# Nanobody design against a GreA/GreB C-terminal domain protein

The target is a transcription elongation factor GreA/GreB C-terminal domain-containing protein from Bacteria candidate phyla.

Target sequence: MNQKVQTKNNSNSTIKIGIPFTCKNSLGKNYTFTIVPEKDSDIYHNKISAYSALGKAILDKSIGEKTKVEAPGGKYEVKILKILNRYG

Starting nanobody, numbered sequentially rather than by an antibody scheme: QVQLVESGGGLVQPGGSLRLSCVASGFISGSYYMNWFRQAPGKEREFVAGVILLAGFEYYADSVKGRFTVSRDDAKNTVYLQMNSLKPEDTGVYYCKRTSENGEYELWGQGTQVTVSS

Predicted complex (target, then binder):
Amino acid sequence: MNQKVQTKNNSNSTIKIGIPFTCKNSLGKNYTFTIVPEKDSDIYHNKISAYSALGKAILDKSIGEKTKVEAPGGKYEVKILKILNRYG
Amino acid sequence: QVQLVESGGGLVQPGGSLRLSCVASGFISGSYYMNWFRQAPGKEREFVAGVILLAGFEYYADSVKGRFTVSRDDAKNTVYLQMNSLKPEDTGVYYCKRTSENGEYELWGQGTQVTVSS
Repeated sequence: MNQKVQTKNNSNSTIKIGIPFTCKNSLGKNYTFTIVPEKDSDIYHNKISAYSALGKAILDKSIGEKTKVEAPGGKYEVKILKILNRYG
Repeated sequence: QVQLVESGGGLVQPGGSLRLSCVASGFISGSYYMNWFRQAPGKEREFVAGVILLAGFEYYADSVKGRFTVSRDDAKNTVYLQMNSLKPEDTGVYYCKRTSENGEYELWGQGTQVTVSS
């Protein structure tokens, strides 16, 4: 029932460690990830390291933003769709 | 001692399709990304498409988006590149590359030739 920690403006909502989010690739396919500390990385369960190229590119980005990921595996875009609230 | 082996290249007319395969021949540890690159004669190798292997996150260069699709068969340790609506500018040697999460390990295949011409 906590009320004053919420972000009332979705334009200011940003991707944070531990908070699940959805994104899409350039073909519109949806994915769900959570950025975590490196020690908790588990790509099999969609937990990506904050130090990975994808994690670095997305951390602190806003809903609706497109960002370029310059990964060792290649360069690509990802679009942030929404932040999944742990309340529900 | 470990090699990636591409196959499926060939000669095809504009508008045609090809399916490339990339299979690992041996033990591979630490693979995180699988990417396809291509190199046309006299040009630098360029990124085409890829996937974060376990997550299934696919990504594409703008020049192939909507025409090429990456897929994988984990039981066969194989990644595919389905190439549709091929154009002469898609001509080149196609390479697969596997890379660790932080880029400390990478492994290239030897390449397979794709030629799109009348």

All structures and outcomes here are computed predictions, and real binding may differ.

## Variant 1

Problem: What does Tyr59Phe do in the binder's CDR2?

Solution: It is expected to hurt. Tyr59 rests against the target's Tyr76, and with phenylalanine the model cannot place the binder confidently. Only a hydroxyl is removed, and it has no evident hydrogen bond to the target, so the contacts leave this result unexplained.

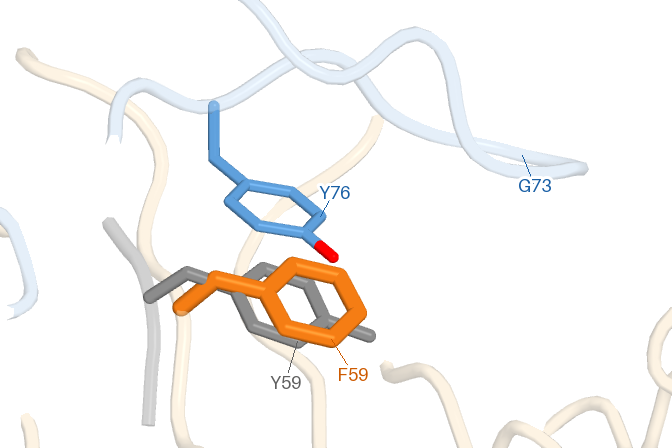
Tyr59Phe beside target Gly73 and Tyr76, with the old side chain gray, the new one orange and target residues blue. The close-ups each come from a single predicted structure, whose polar contacts are dashed; some don't hold up in repeat predictions, and the text doesn't count them.

## Variant 2

Problem: How does Ile52Leu + Phe57Tyr + Tyr59Phe, all in CDR2, compare with the baseline?

Solution: This variant is predicted to bind worse. In the baseline, Ile52 meets target Ile43, while Phe57 lies against target Asn25, Tyr31, Phe33, Tyr76 and Val78. No reliable pose emerges. Tyr59Phe is already unfavorable alone, so the other two replacements cannot be judged.

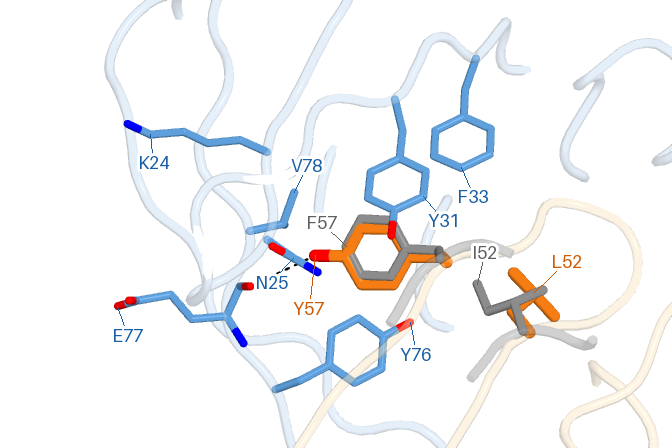
Phe57Tyr and Ile52Leu, with target Asn25, Tyr31, Phe33, Tyr76 and Val78.

## Variant 3

Problem: What follows from Ile52Val + Ala55Val + Tyr59Asn in CDR2?

Solution: Predicted binding is greatly diminished. The variant shortens one partner of target Ile43, enlarges Ala55 beside target Phe33 and Ile43, and swaps the ring facing target Tyr76 for a small amide. Any of these could spoil the nonpolar fit, but the placement is too uncertain to tell.

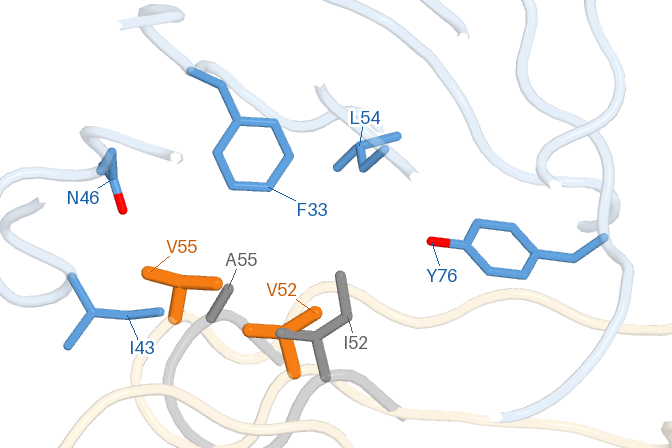
Ala55Val and Ile52Val near target Phe33, Ile43 and Tyr76.

## Variant 4

Problem: How does CDR3 respond to Thr99Val?

Solution: The replacement is predicted to destabilize the complex. Thr99 touches target Pro72, whereas the valine variant has no dependable pose. The two side chains are similar in shape, so the threonine hydroxyl may matter, perhaps within the binder itself.

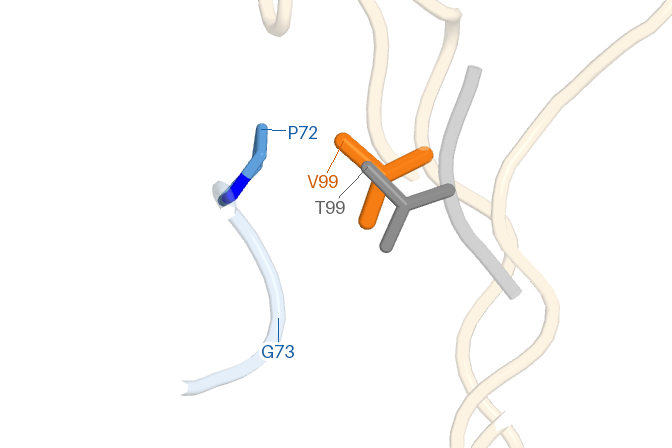
Thr99Val next to target Pro72 and Gly73.

## Variant 5

Problem: What is the effect of Asn35Arg + Glu58Arg + Asn102Pro, one replacement in each CDR?

Solution: The variant is far inferior by the score, and its position on the target is unresolved. In the baseline, Asn35 contacts target Gly73, Glu58 forms a salt bridge with target Lys29, and Asn102 grazes target Pro72. Arginine at 58 would face a like charge, although bulk at 35 or a stiffened CDR3 could also contribute.

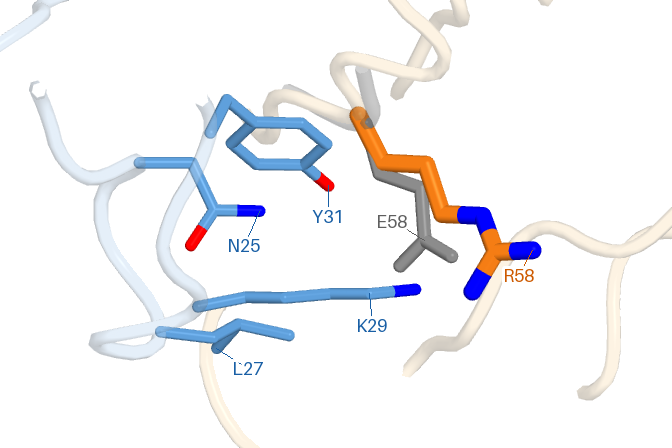
Glu58Arg, overlaid on the baseline pose, with target Asn25, Leu27, Lys29 and Tyr31.

## Variant 6

Problem: What happens with Glu58Lys alone in CDR2?

Solution: Binding is predicted to be worse. Besides pairing with target Lys29, Glu58 makes backbone hydrogen bonds with target Asn25 and Tyr31. With lysine, no convincing pose is found. The charge reversal probably turns attraction into repulsion, which also fits the arginine variant.

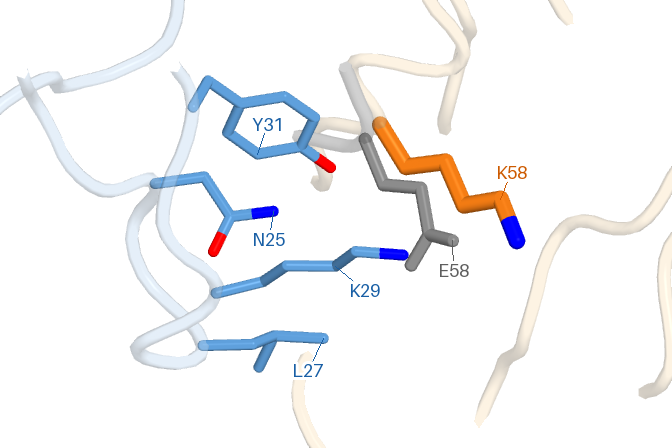
Glu58Lys among target Asn25, Leu27, Lys29 and Tyr31.

## Variant 7

Problem: How does Phe57Tyr fare by itself in CDR2?

Solution: Predicted binding is essentially unchanged, and the baseline stays. Tyrosine keeps the ring's contacts with target Asn25, Tyr31, Phe33, Tyr76 and Val78 and adds a hydrogen bond to the backbone of target Glu77. The cost of taking a hydroxyl out of water may offset that bond.

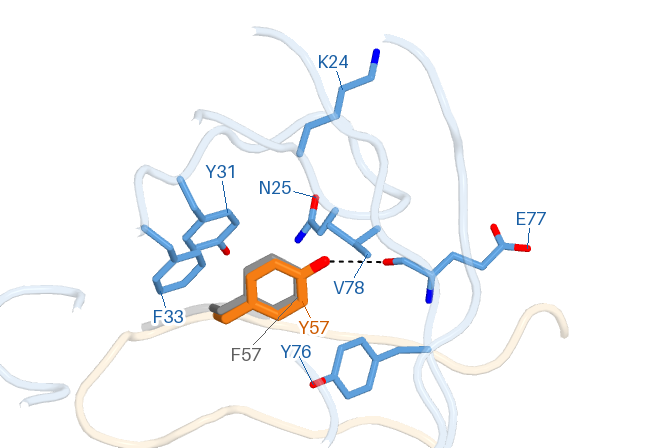
Phe57Tyr with target Asn25, Tyr31, Phe33, Tyr76, Glu77 and Val78.

## Variant 8

Problem: What does Leu54Gly do in the binder's CDR2?

Solution: It is predicted to boost binding greatly, and this variant becomes the baseline. Leucine presses on target Ile43, while glycine only brushes target Ile43, Tyr44 and Asn46. Binder Ala55 gives up its Ile43 contact and gains a backbone hydrogen bond with target Asn46, and binder Glu101 now bonds to the backbone of target Ser49. Less bulk and more backbone freedom may let the loop settle better.

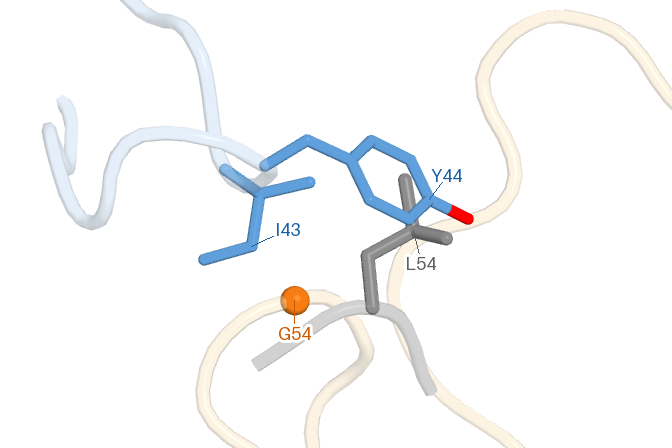
Leu54Gly beside target Ile43 and Tyr44.

## Variant 9

Problem: How does Ser29Phe in CDR1 compare with the baseline?

Solution: It is expected to hurt badly. Neither side chain steadily touches the target, yet contacts shift elsewhere. Binder Ser31 gains a hydrogen bond to target Ser41 and contact with Ile43, and binder Ala55 moves its backbone bond from target Asn46 to Ile43. Meanwhile, binder Tyr32 and Tyr33 lose target Ile43 and Ala71, respectively. The large ring may reshape CDR1 and displace these tyrosines.

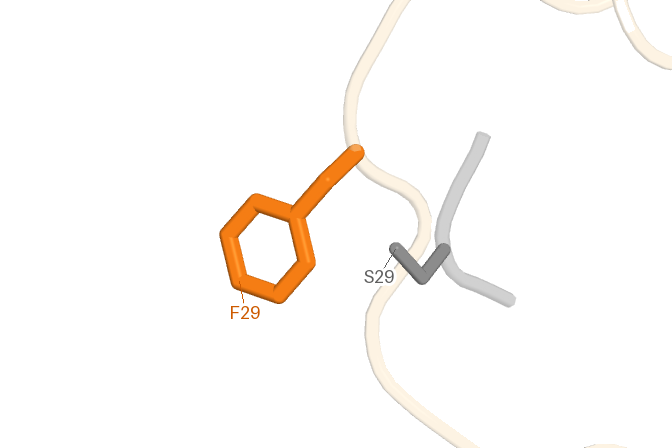
Ser29Phe, with no target residue near enough to be drawn.

## Variant 10

Problem: What comes of Tyr33Ile + Ile52Val + Tyr59Ile in CDR1 and CDR2?

Solution: The complex is predicted to be strongly destabilized. In the baseline, Tyr33 covers target Ala71 and Gly73, Ile52 meets target Ile43 and Tyr76, and Tyr59 lies on target Gly74 and Tyr76. The variant has no trustworthy pose. Smaller, branched side chains may cover this surface poorly, though no single replacement can be blamed.

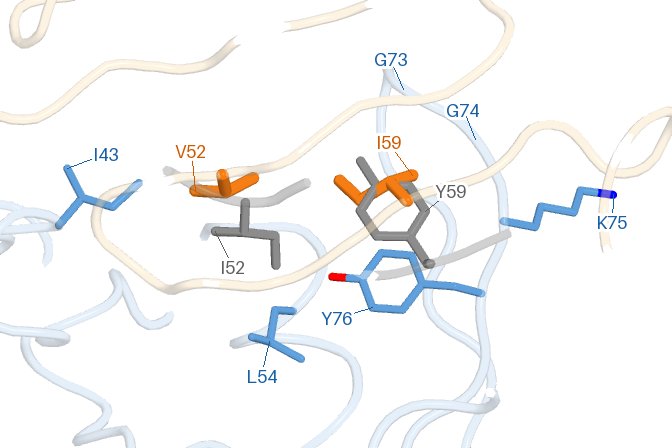
Tyr59Ile and Ile52Val with target Ile43, Gly73, Gly74 and Tyr76.

## Variant 11

Problem: What results from Tyr32Thr + Gly56Asp + Tyr59Met in the same two loops?

Solution: This variant is predicted to bind far worse and cannot be placed reliably. It removes the rings that meet target Ile43 and Tyr76. It also adds a charged side chain at Gly56, whose backbone bonds with target Tyr31. Lost packing and a strained loop are both plausible causes.

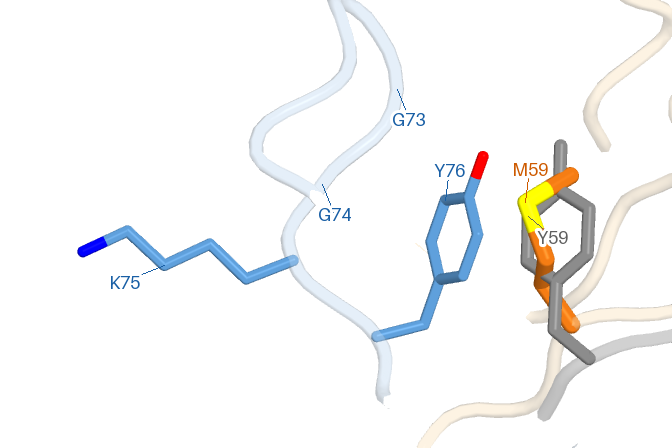
Tyr59Met near target Gly73, Gly74, Lys75 and Tyr76.

## Variant 12

Problem: How does Tyr33Leu + Gly54Phe + Tyr59Gln fare across CDR1 and CDR2?

Solution: By the score it is much inferior. Both tyrosines lying along the target's Ala71 to Tyr76 stretch are lost, and bulk returns at binder position 54, near target Ile43. The latter may undo the benefit of glycine, but the variant's own contacts are too uncertain to read.

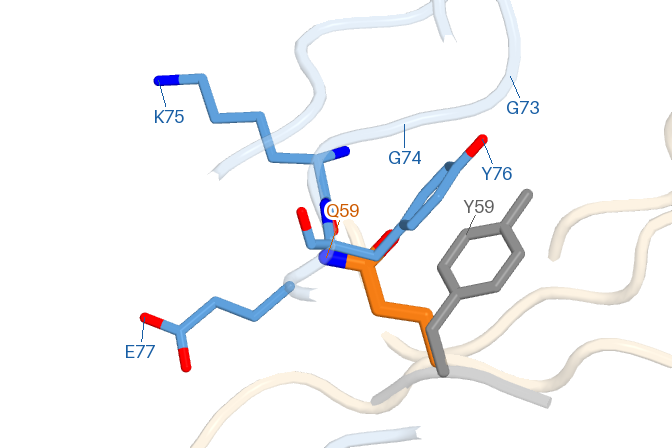
Tyr59Gln, overlaid on the baseline pose, with target Gly73, Gly74 and Tyr76.

## Variant 13

Problem: What does Phe57Val do in CDR2?

Solution: It is predicted to diminish binding sharply, and no clear pose remains. Valine is hydrophobic but probably too short to span target Tyr31, Phe33, Tyr76 and Val78 as phenylalanine does. Since tyrosine is tolerated, this patch appears to need a large ring.

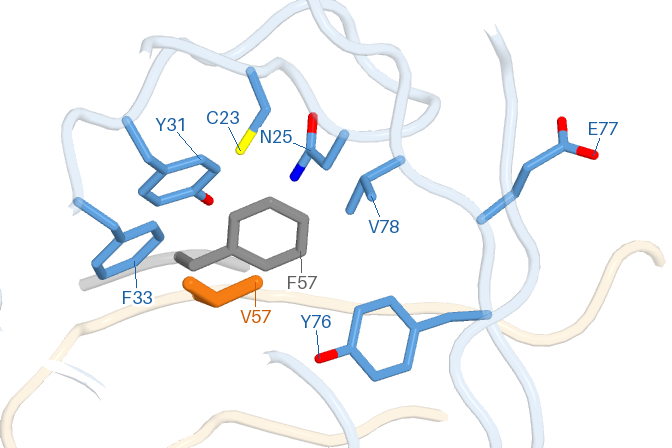
Phe57Val facing target Tyr31, Phe33, Tyr76 and Val78.

## Variant 14

Problem: What is the effect of Gly54Ser + Ala55Pro + Gly56Pro within CDR2?

Solution: The combination is expected to hurt greatly, leaving the binder's placement in doubt. Baseline Ala55 touches target Phe33, and Ala55 and Gly56 make backbone bonds with target Asn46 and Tyr31, respectively. Proline lacks a backbone NH and both flexible glycines are gone, so the loop may be unable to take this shape.

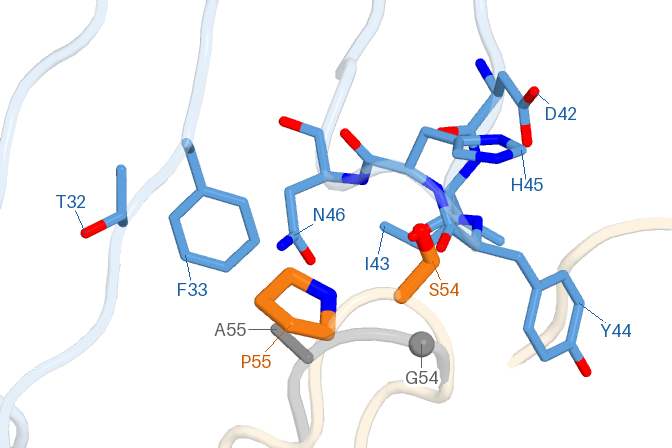
Ala55Pro and Gly54Ser, overlaid on the baseline pose, with target Phe33, Ile43, Tyr44 and Asn46.

## Variant 15

Problem: How does Ile52Leu perform alone in CDR2?

Solution: Predicted binding is far worse. Isoleucine reaches both target Ile43 and Tyr76, while leucine keeps only Ile43. Binder Tyr32 loses target Ile43, and binder Ala55 trades its bond with target Asn46 for contact with Ile43. Moving the side chain's branch point seems to disturb the neighboring residues.

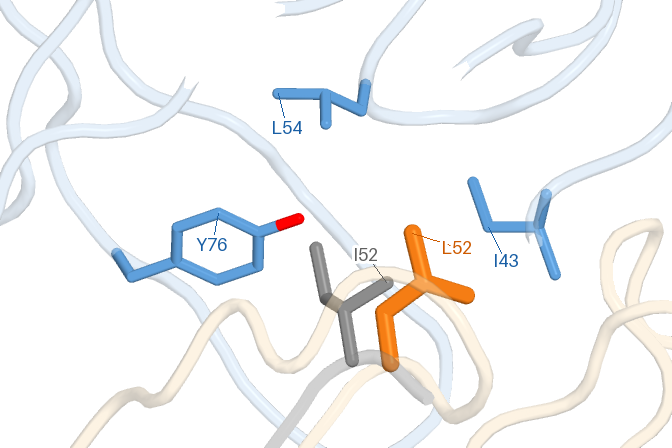
Ile52Leu with target Ile43, Leu54 and Tyr76.

## Variant 16

Problem: What follows from Ala55Thr + Phe57Tyr + Tyr59Phe in CDR2?

Solution: The variant is predicted to bind better, and all three replacements are kept. Thr55 retains target Phe33, adds contact with Ile43, and bonds backbone to backbone with Ile43 in place of the Asn46 bond. Tyr57 again bonds to the backbone of target Glu77, and Phe59 adds target Gly73 to Gly74 and Tyr76. These gains may outweigh the lost links from binder Ile52 to target Ile43 and binder Glu101 to target Ser49. No replacement can take sole credit, and Tyr59Phe, unfavorable in the starting design, seems to depend on context.

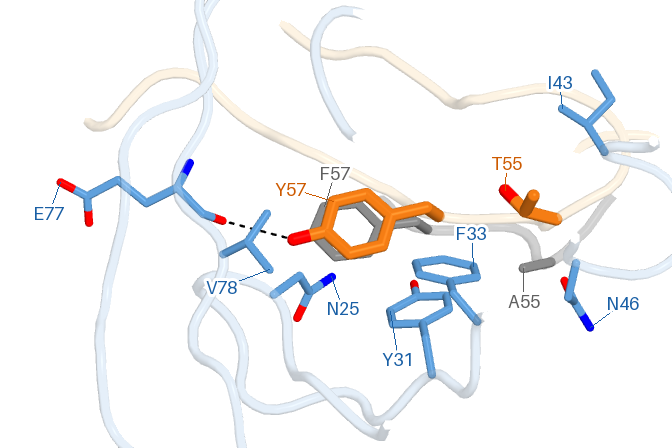
Phe57Tyr and Ala55Thr with target Tyr31, Phe33, Ile43, Asn46 and Glu77.

## The final design

The best design carries Leu54Gly + Ala55Thr + Phe57Tyr + Tyr59Phe. It is predicted to bind far better than the start, with moderate confidence in the modelled interface.

Final sequence: QVQLVESGGGLVQPGGSLRLSCVASGFISGSYYMNWFRQAPGKEREFVAGVILGTGYEFYADSVKGRFTVSRDDAKNTVYLQMNSLKPEDTGVYYCKRTSENGEYELWGQGTQVTVSS

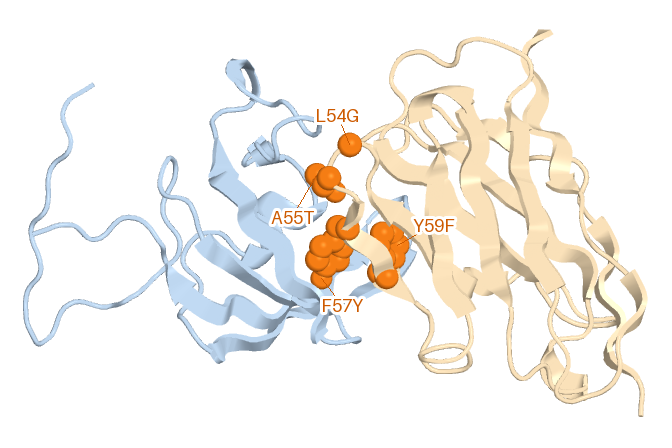
The final complex, with the target pale blue, the binder pale orange and the side chains that differ from the start as orange spheres.

## What this target wants from a binder

The predictions favor an interface carried by CDR2. Binder position 57 needs phenylalanine or tyrosine against target Tyr31, Phe33, Tyr76 and Val78, and position 58 suits glutamate opposite target Lys29. Glycine at 54 and isoleucine at 52 are preferred over leucine. The best combination also keeps Gly56, sets Thr55 against target Phe33 and Ile43, and has an aromatic ring at 59 over target Gly73, Gly74 and Tyr76.

Outside CDR2, the favored design keeps binder Tyr32 on target Ile43, Tyr33 and Asn35 along the target's Ala71 to Gly73 stretch, and Thr99 on target Pro72.

The predictions argue against positive charge at 58, valine at 57 or 99, and phenylalanine at 29. Prolines at 55 and 56 and nonaromatic residues at 32, 33 or 59 also look unfavorable, although these are tested only in combinations.